The target is a bacterial phage tail protein.

Target sequence: MSVINRATAHYAAQERLIISVPEWGDESGPLMVHVFPMTMAEVNLMQKIASKKASNIEQAANIIVVKAKDESGKRIFSINDRDKLMQEADYRVVSRIAEKIEEHFFGDLDTHKGNSDATPSDATS

Starting minibinder sequence: SEEEITRAAYKVFQRKYPEFVDEVDDNLTDAEVDARIEKLMNSKYKWAFSSFLRVYQKKVAEEQQ

Structure prediction before any mutation:
Amino acid sequence: MSVINRATAHYAAQERLIISVPEWGDESGPLMVHVFPMTMAEVNLMQKIASKKASNIEQAANIIVVKAKDESGKRIFSINDRDKLMQEADYRVVSRIAEKIEEHFFGDLDTHKGNSDATPSDATS
Amino acid sequence: SEEEITRAAYKVFQRKYPEFVDEVDDNLTDAEVDARIEKLMNSKYKWAFSSFLRVYQKKVAEEQQ
């Protein structure tokens, strides 16, 4: 087996995140959003569609259009759907999905310095 | 304060995701950290730090409950 096949097998073997979105479902059930590990193509796409002036809300929509996949790994939304997500979708649903994706990629963290029951930064150190 | 939380988040971020920063340095003053954050927020990796910061802030808030 070639090295490239081992690399793609490693990618495919990683667990996907699955997000249930009943608000965007139909009579068959809730929409099930599948989230796979980041590829370099997706990192580049995030960089291309992110503007330096993008608000946090725009970034939530960007994350969804890049990372929200169906079961087969096909994107659920096109890049052109970003404006509709920003203008015509309930912000609570958009934010919930984006937060779950962000927690999936960045949530394995140990808050640093003074993380007990107070602000983690130390104003006196 | 929000500034102190952001600095702490940056210090964790540079260690966990060194691919998104120019240089990891554990010996920065607060002013130097602020300059590094500003540079990062004006770079192509703004999306990564912004996402990380939101996750970090949420965990801090949850631990204060």
């Amino acid at each position: 087996m070639s090295v490239i096949n081992r690399a793609t097998a490693h990618y495919a073997a990683q667990e996907r995140l699955i997000i249930s979105v009943p608000e965007w479902g139909d009579e068959s059930g809730p929409l099930m959003v599948h989230v796979f590990p980041m590829t370099m193509a997706e990192v580049n796409l995030m960089q291309k569609i992110a503007s330096k002036k993008a608000s946090n809300i725009e970034q939530a929509a960007n994350i969804i259009v890049v990372k929200a996949k169906d079961e087969s790994g096909k994107r659920i939304f096109s890049i052109n759907d970003r404006d509709k997500l920003m203008q015509e979708a309930d912000y609570r649903v958009v934010s919930r999905i984006a937060e779950k994706i962000e927690e999936h990629f960045f949530g394995d963290l140990d808050t640093h310095k003074g993380n007990s029951d107070a602000t983690p930064s130390d104003a006196t150190s | 304060s929000e500034e102190e939380i952001t600095r702490a988040a940056y210090k964790v971020f540079q260690r966990k995701y060194p691919e998104f920063v120019d240089e990891v340095d554990d010996n920065l003053t607060d002013a130097e950290v602020d300059a590094r954050i500003e540079k990062l927020m004006n770079s192509k990796y703004k999306w990564a730090f912004s996402s990380f910061l939101r996750v970090y802030q949420k965990k801090v808030a949850e631990e204060q409950q």

Every structure and every statement about binding here rests on computation rather than experiment.

The first design makes Y45S and K46Q in a binder loop, where Y45 packs on target Q47 and K46 hydrogen-bonds to the backbone of target K52 and A54. If these mutations are introduced, binding is predicted to improve. S45 only grazes target Q47, Q46 lies loosely by target S51, K52 and Q59, and binder R54 gains packing on target N56. Removing a positive charge near the target's lysines may help, though neither mutation is tested alone. This design becomes the incumbent, the best so far and the basis for further mutations.

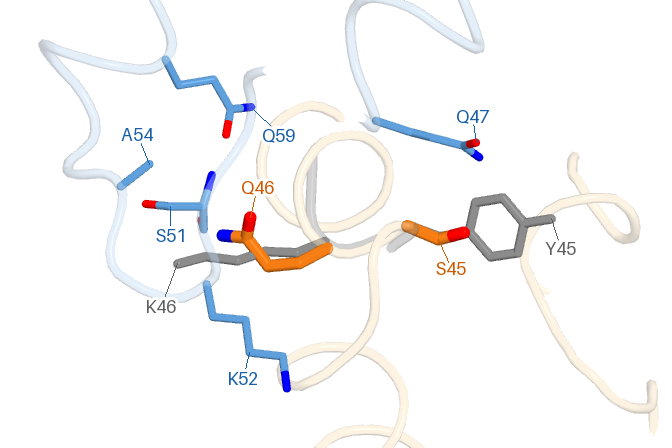
K46Q and Y45S near target Q47, S51, K52, A54 and Q59, with old side chains gray, new ones orange and target residues blue. Each close-up shows one of several predicted models, with close polar atoms joined by dashes; some don't hold up in repeat predictions, and the text doesn't count them.

The next design pairs R15Q with Y17A. Binder R15, in helix 1, has no steady contact, while Y17, in the following loop, packs on target F106 and hydrogen-bonds to the backbone of F105. Modeling suggests that the binder loses affinity. Neither new residue engages the target, and the pose shifts. The missing aromatic ring is the likelier cause, since alanine cannot cover F106 as tyrosine does.

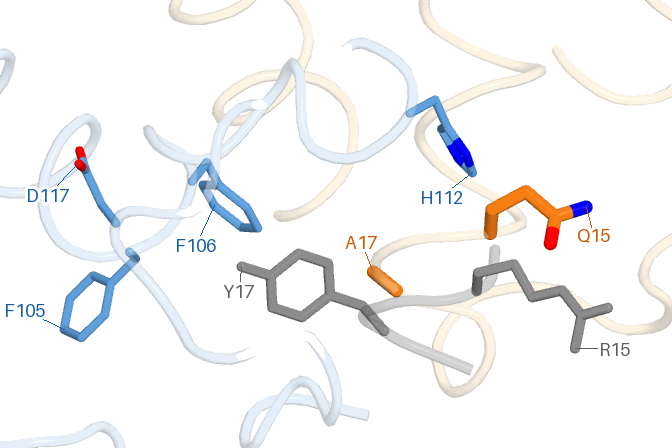
Y17A and R15Q with target F105, F106, H112 and D117.

V55S and K59Y alter binder helix 3, where V55 packs on target E102, E103 and F106, and K59 on target L109. According to the prediction, this variant binds far worse than the incumbent. It has no reliable placement on the target. Serine may be too small and polar to replace valine, or tyrosine may fit poorly where a flexible lysine lay.

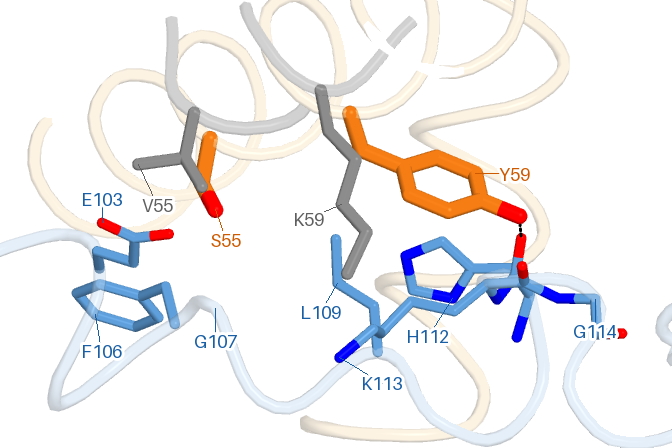
K59Y and V55S with target E103, F106 and L109.

K44L and R54I each exchange a positive charge for a hydrocarbon side chain. Binder loop residue K44 packs on target Q47, and R54 in helix 3 forms a salt bridge with target E102 and both packs on and hydrogen-bonds to N56. Introducing the pair is expected to lower binding sharply. In a shifted pose, L44 meets target V43, I54 merely rests on E102, and binder Y17 and S51 lose their hydrogen bonds. New packing by binder W47 and A48 apparently cannot replace the polar contacts.

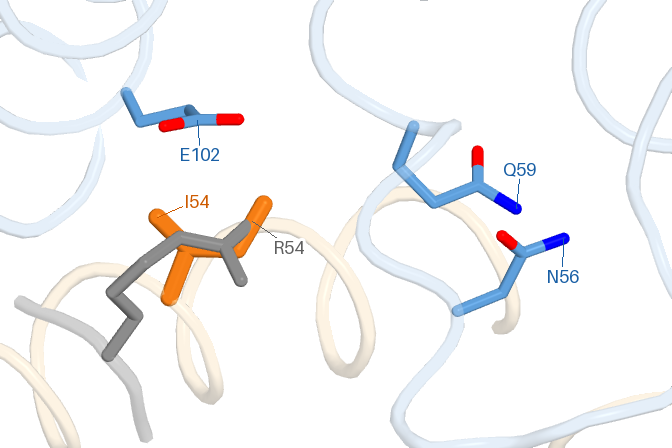
R54I with target N56, Q59 and E102.

Another design combines W47M and K59T. From the loop before helix 3, binder W47 packs on target M38, M46 and A50, while K59 lies on target L109. In this variant, the binder's modeled hold is far weaker. No dependable pose emerges. Methionine is hydrophobic but lacks tryptophan's broad, rigid face, and threonine lacks lysine's reach, so either could be responsible.

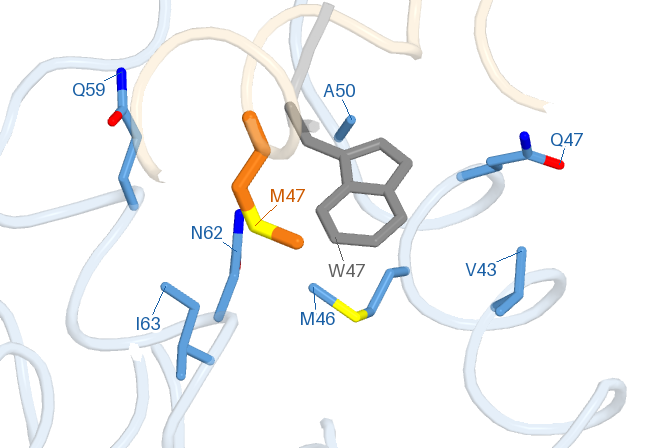
W47M with target V43, M46, Q47 and A50.

Q46M is then tried with K59Y. Binder Q46 only brushes target S51, K52 and Q59, and K59 again gives up its place on target L109. If both are introduced, binding is predicted to weaken greatly. The complex is again uncertain. Each replacement of K59 has accompanied such a loss, which implicates the lysine, although a second mutation is always present.

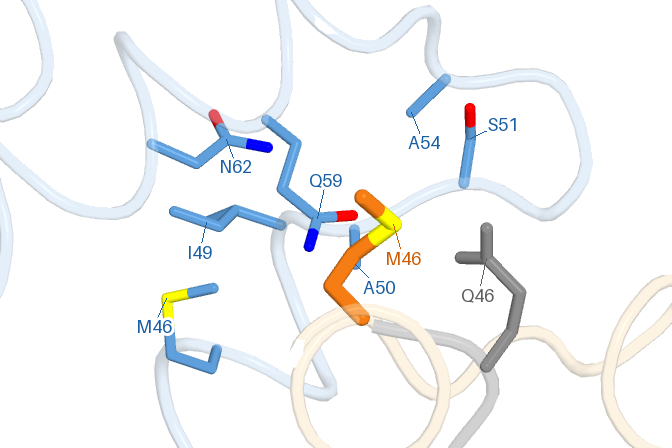
Q46M, laid onto the incumbent's pose, with target M46, A50, S51 and Q59.

A31E and A48P replace binder alanines: A31, in helix 2, has no steady contact, and A48, at the start of helix 3, just reaches target F106. Modeling suggests that the binder gains affinity. E31 stays clear of the target, while P48 packs on F106. Binder K44 gains a hydrogen bond to the backbone of target K48, S50 gains one to Q59, and W47 packs on V43, although Y17 loses its hydrogen bond and R54 its packing on N56. Proline suits a helix's first turn and offers a nonpolar ring, making it the more plausible contributor. Both mutations enter the incumbent.

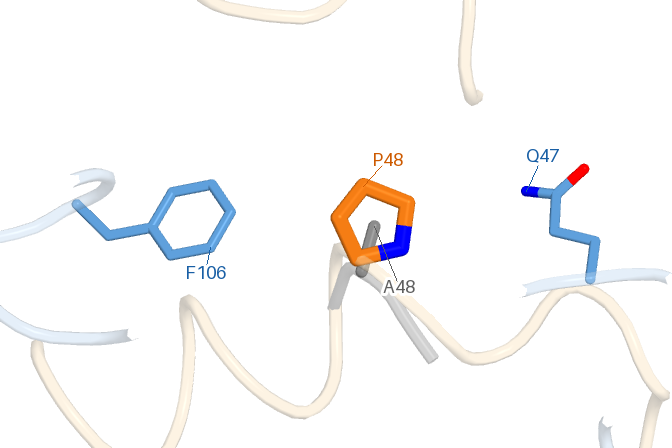
A48P with target Q47 and F106.

F20R and Y56E put charges in place of binder aromatics. Loop residue F20 packs on target V43, and Y56 in helix 3 on target L109 and T111. According to the prediction, the variant binds much worse than the incumbent. R20 scarcely reaches target V43 and Q47, and E56 sits near the like charge of target D110. Binder K58 gains a salt bridge with target E99, but K16, K44 and S50 lose hydrogen bonds. Lost nonpolar packing, compounded by repulsion, is a reasonable explanation.

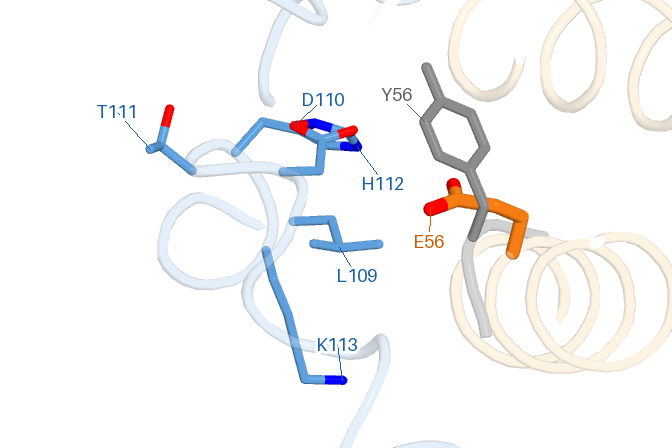
Y56E with target L109, D110 and T111.

R54Q and E63D shorten side chains on binder helix 3. R54 now hydrogen-bonds to target N56 and Q59 besides pairing with E102, and E63 hydrogen-bonds to target T111. Introducing these mutations is expected to lower binding. D63 keeps its hydrogen bond and adds packing on target H112. Q54 packs on N56 and hydrogen-bonds to E102, but a neutral amide cannot form the salt bridge, which probably explains the decline.

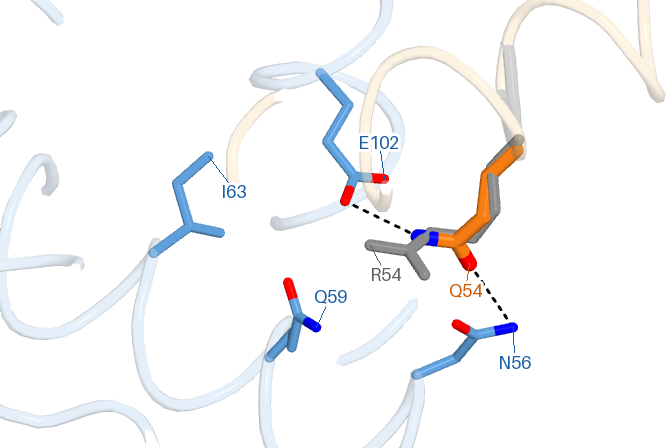
R54Q with target N56, Q59, I63 and E102.

Next come W47Y and F52D. Binder W47 packs on target M38, V43 and M46 and makes a backbone hydrogen bond with Q47, while F52 in helix 3 packs on target F106 and L109. In this variant, the computed hold on the target is far weaker. No trustworthy pose is found. Aspartate would be costly to bury against hydrophobic residues, and tyrosine may not fill the tryptophan's space.

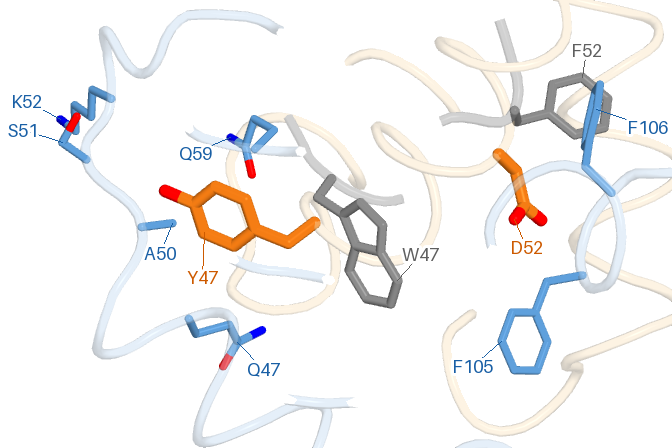
W47Y and F52D with target Q47, A50, F105 and F106.

N42D and K44G change the end of binder helix 2 and the adjoining loop. N42 packs on target K53, and K44 hydrogen-bonds to the backbone of target K48. If both are introduced, binding is predicted to stay about the same. D42 makes only glancing contact with target K52 and K53, as does G44 with Q47 and A50. The lysine's hydrogen bond seems dispensable, and the incumbent is retained.

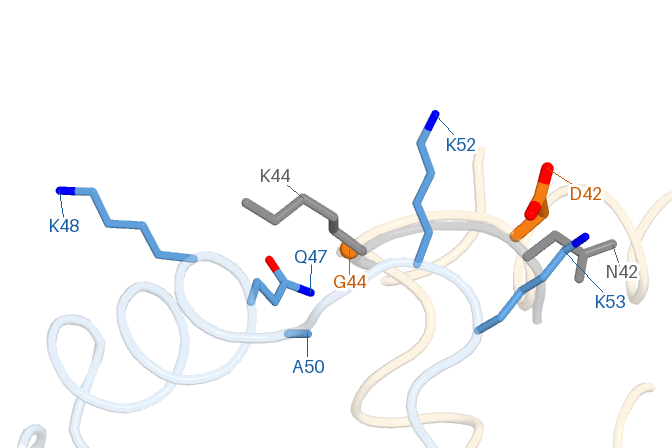
K44G and N42D with target Q47, K48, A50, K52 and K53.

K11L and E63F add hydrophobic residues. Binder K11, in helix 1, has no steady contact, and E63 hydrogen-bonds to target T111. Modeling suggests that the binder roughly retains its affinity. L11 remains out of contact, and F63 packs on target S121. Binder Y56, K59 and V60 leave T111, while K59 forms a salt bridge with target E103. These exchanges may cancel, and neither mutation is kept.

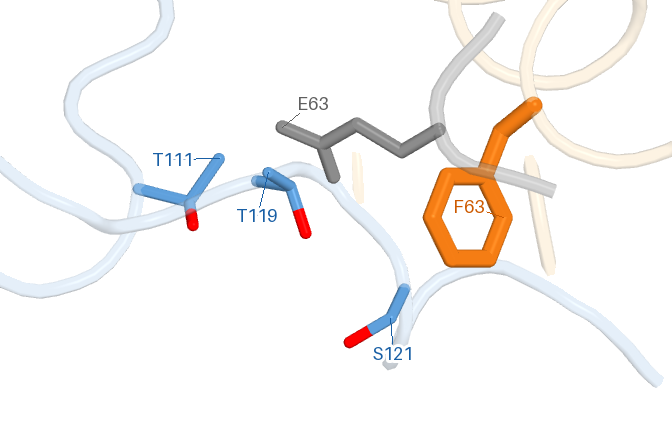
E63F with target T111, T119 and S121.

K44R and Y56R place arginines where binder K44 hydrogen-bonds to the backbone of target K48 and Y56 packs on target L109 and T111. According to the prediction, this variant binds far worse than the incumbent. Its position on the target is unresolved. With either charge at position 56 now accompanying a large loss, the missing ring may matter more than the sign of the charge, though K44R could contribute.

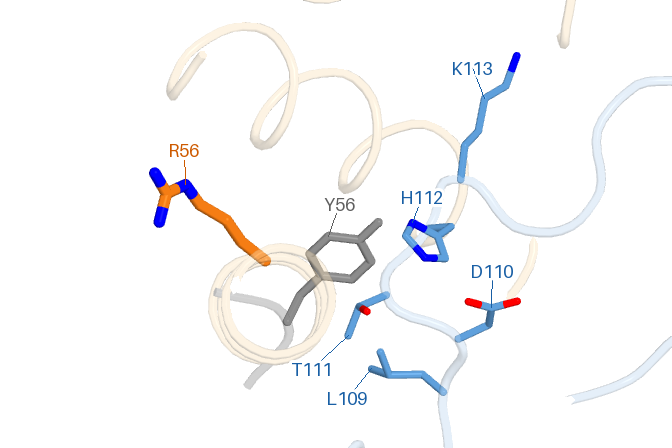
Y56R, laid onto the incumbent's pose, with target L109, D110 and T111.

P48S and R54H return to binder helix 3, where P48 packs on target F106 and R54 links target N56, Q59 and E102. Introducing them is expected to lower binding greatly. S48 hardly meets F106, and H54 packs on target E99 and hydrogen-bonds to E102 without a salt bridge. The binder's loop contacts also rearrange, with Q46 losing a hydrogen bond to target Q59 and W47 leaving V43. Like isoleucine and glutamine, histidine lacks arginine's reach and dependable charge, and losing the proline probably adds to the cost.

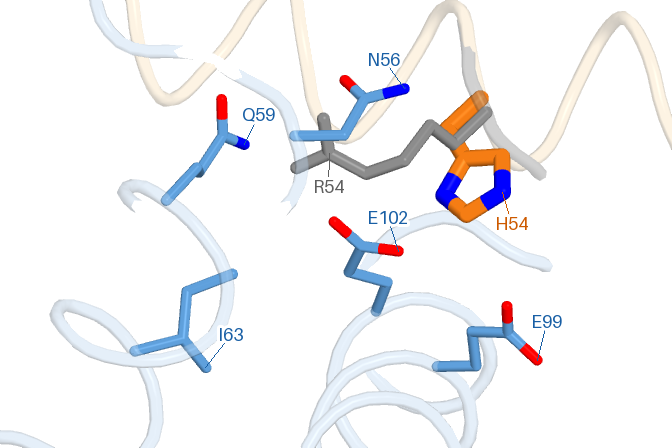
R54H with target N56, Q59, E99 and E102.

K16R is paired with F52A. Binder K16, in helix 1, hydrogen-bonds to the backbone of target D108, and F52 packs on target F106 and L109. In this variant, the binder's predicted hold is essentially unchanged. R16 forms a salt bridge with D108, and A52 still touches F106. Binder R16, V12 and Y17 pack on L109, and Y17 regains its hydrogen bond to target F105. These gains may offset the missing ring, so position 52 can be small in this setting. The incumbent stands.

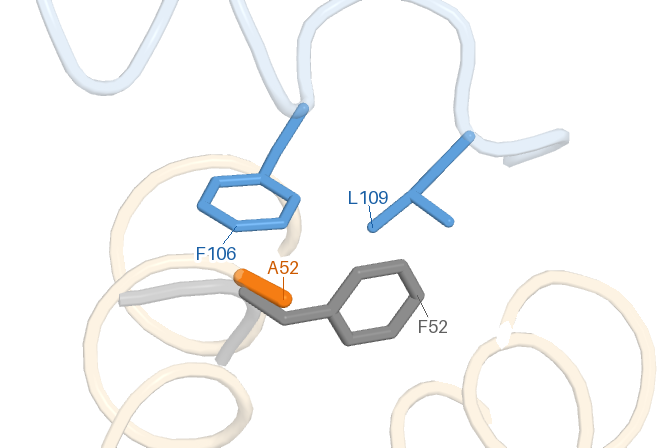
F52A with target F106 and L109.

V12Q and N42Q introduce glutamines where binder V12, in helix 1, only skims target D110 and N42 packs on target K53. If both are introduced, binding is predicted to improve. Q12 packs on D110 and hydrogen-bonds to its backbone, while Q42 keeps the K53 contact. Binder V55 gains packing on target L109, and K44 loses its hydrogen bond. Glutamine's length and amide plausibly suit this polar target loop better than valine does. Both mutations are kept.

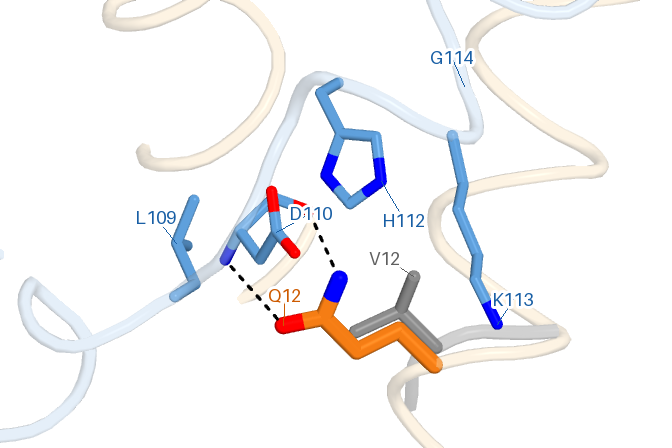
V12Q with target L109, D110 and H112.

This design is the best overall and is predicted to bind far better than the start, with a confidently modeled interface. It carries V12Q, A31E, N42Q, Y45S, K46Q and A48P.

Final sequence: SEEEITRAAYKQFQRKYPEFVDEVDDNLTDEEVDARIEKLMQSKSQWPFSSFLRVYQKKVAEEQQ

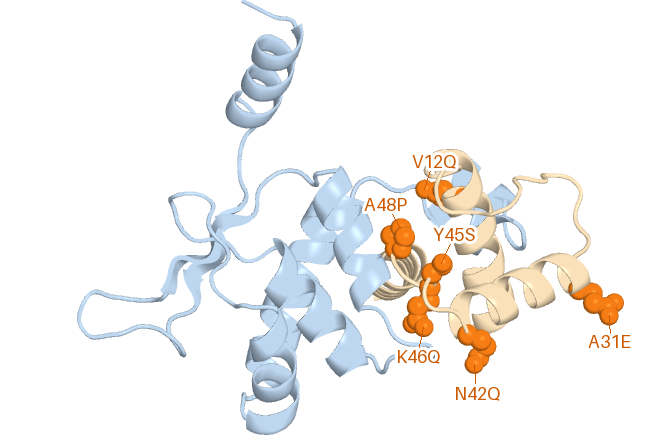
The final complex, with the target pale blue, the binder pale orange and side chains that differ from the start as orange spheres.

Because mutations come in pairs, each position's role remains an inference. The predictions favor nonpolar cover for target F106 and L109, supplied by binder Y17, P48, F52, V55, Y56 and the long side chain of K59, together with tryptophan at binder position 47 against target M38, V43 and M46. They also favor arginine at binder position 54, joining target E102, N56 and Q59, and glutamine at 12, reaching the backbone of target D110. Binder S51 and K58 complement target E102 and E103, and neutral Q46 and S50 suit target Q59. Binder positions 11 and 63 appear tolerant, as do 42 and 44 for some substitutions. The predictions disfavor removing R54's charge, replacing W47 or K59, shrinking Y17 or V55, and putting charged residues in place of the binder's aromatics at 20, 52 or 56.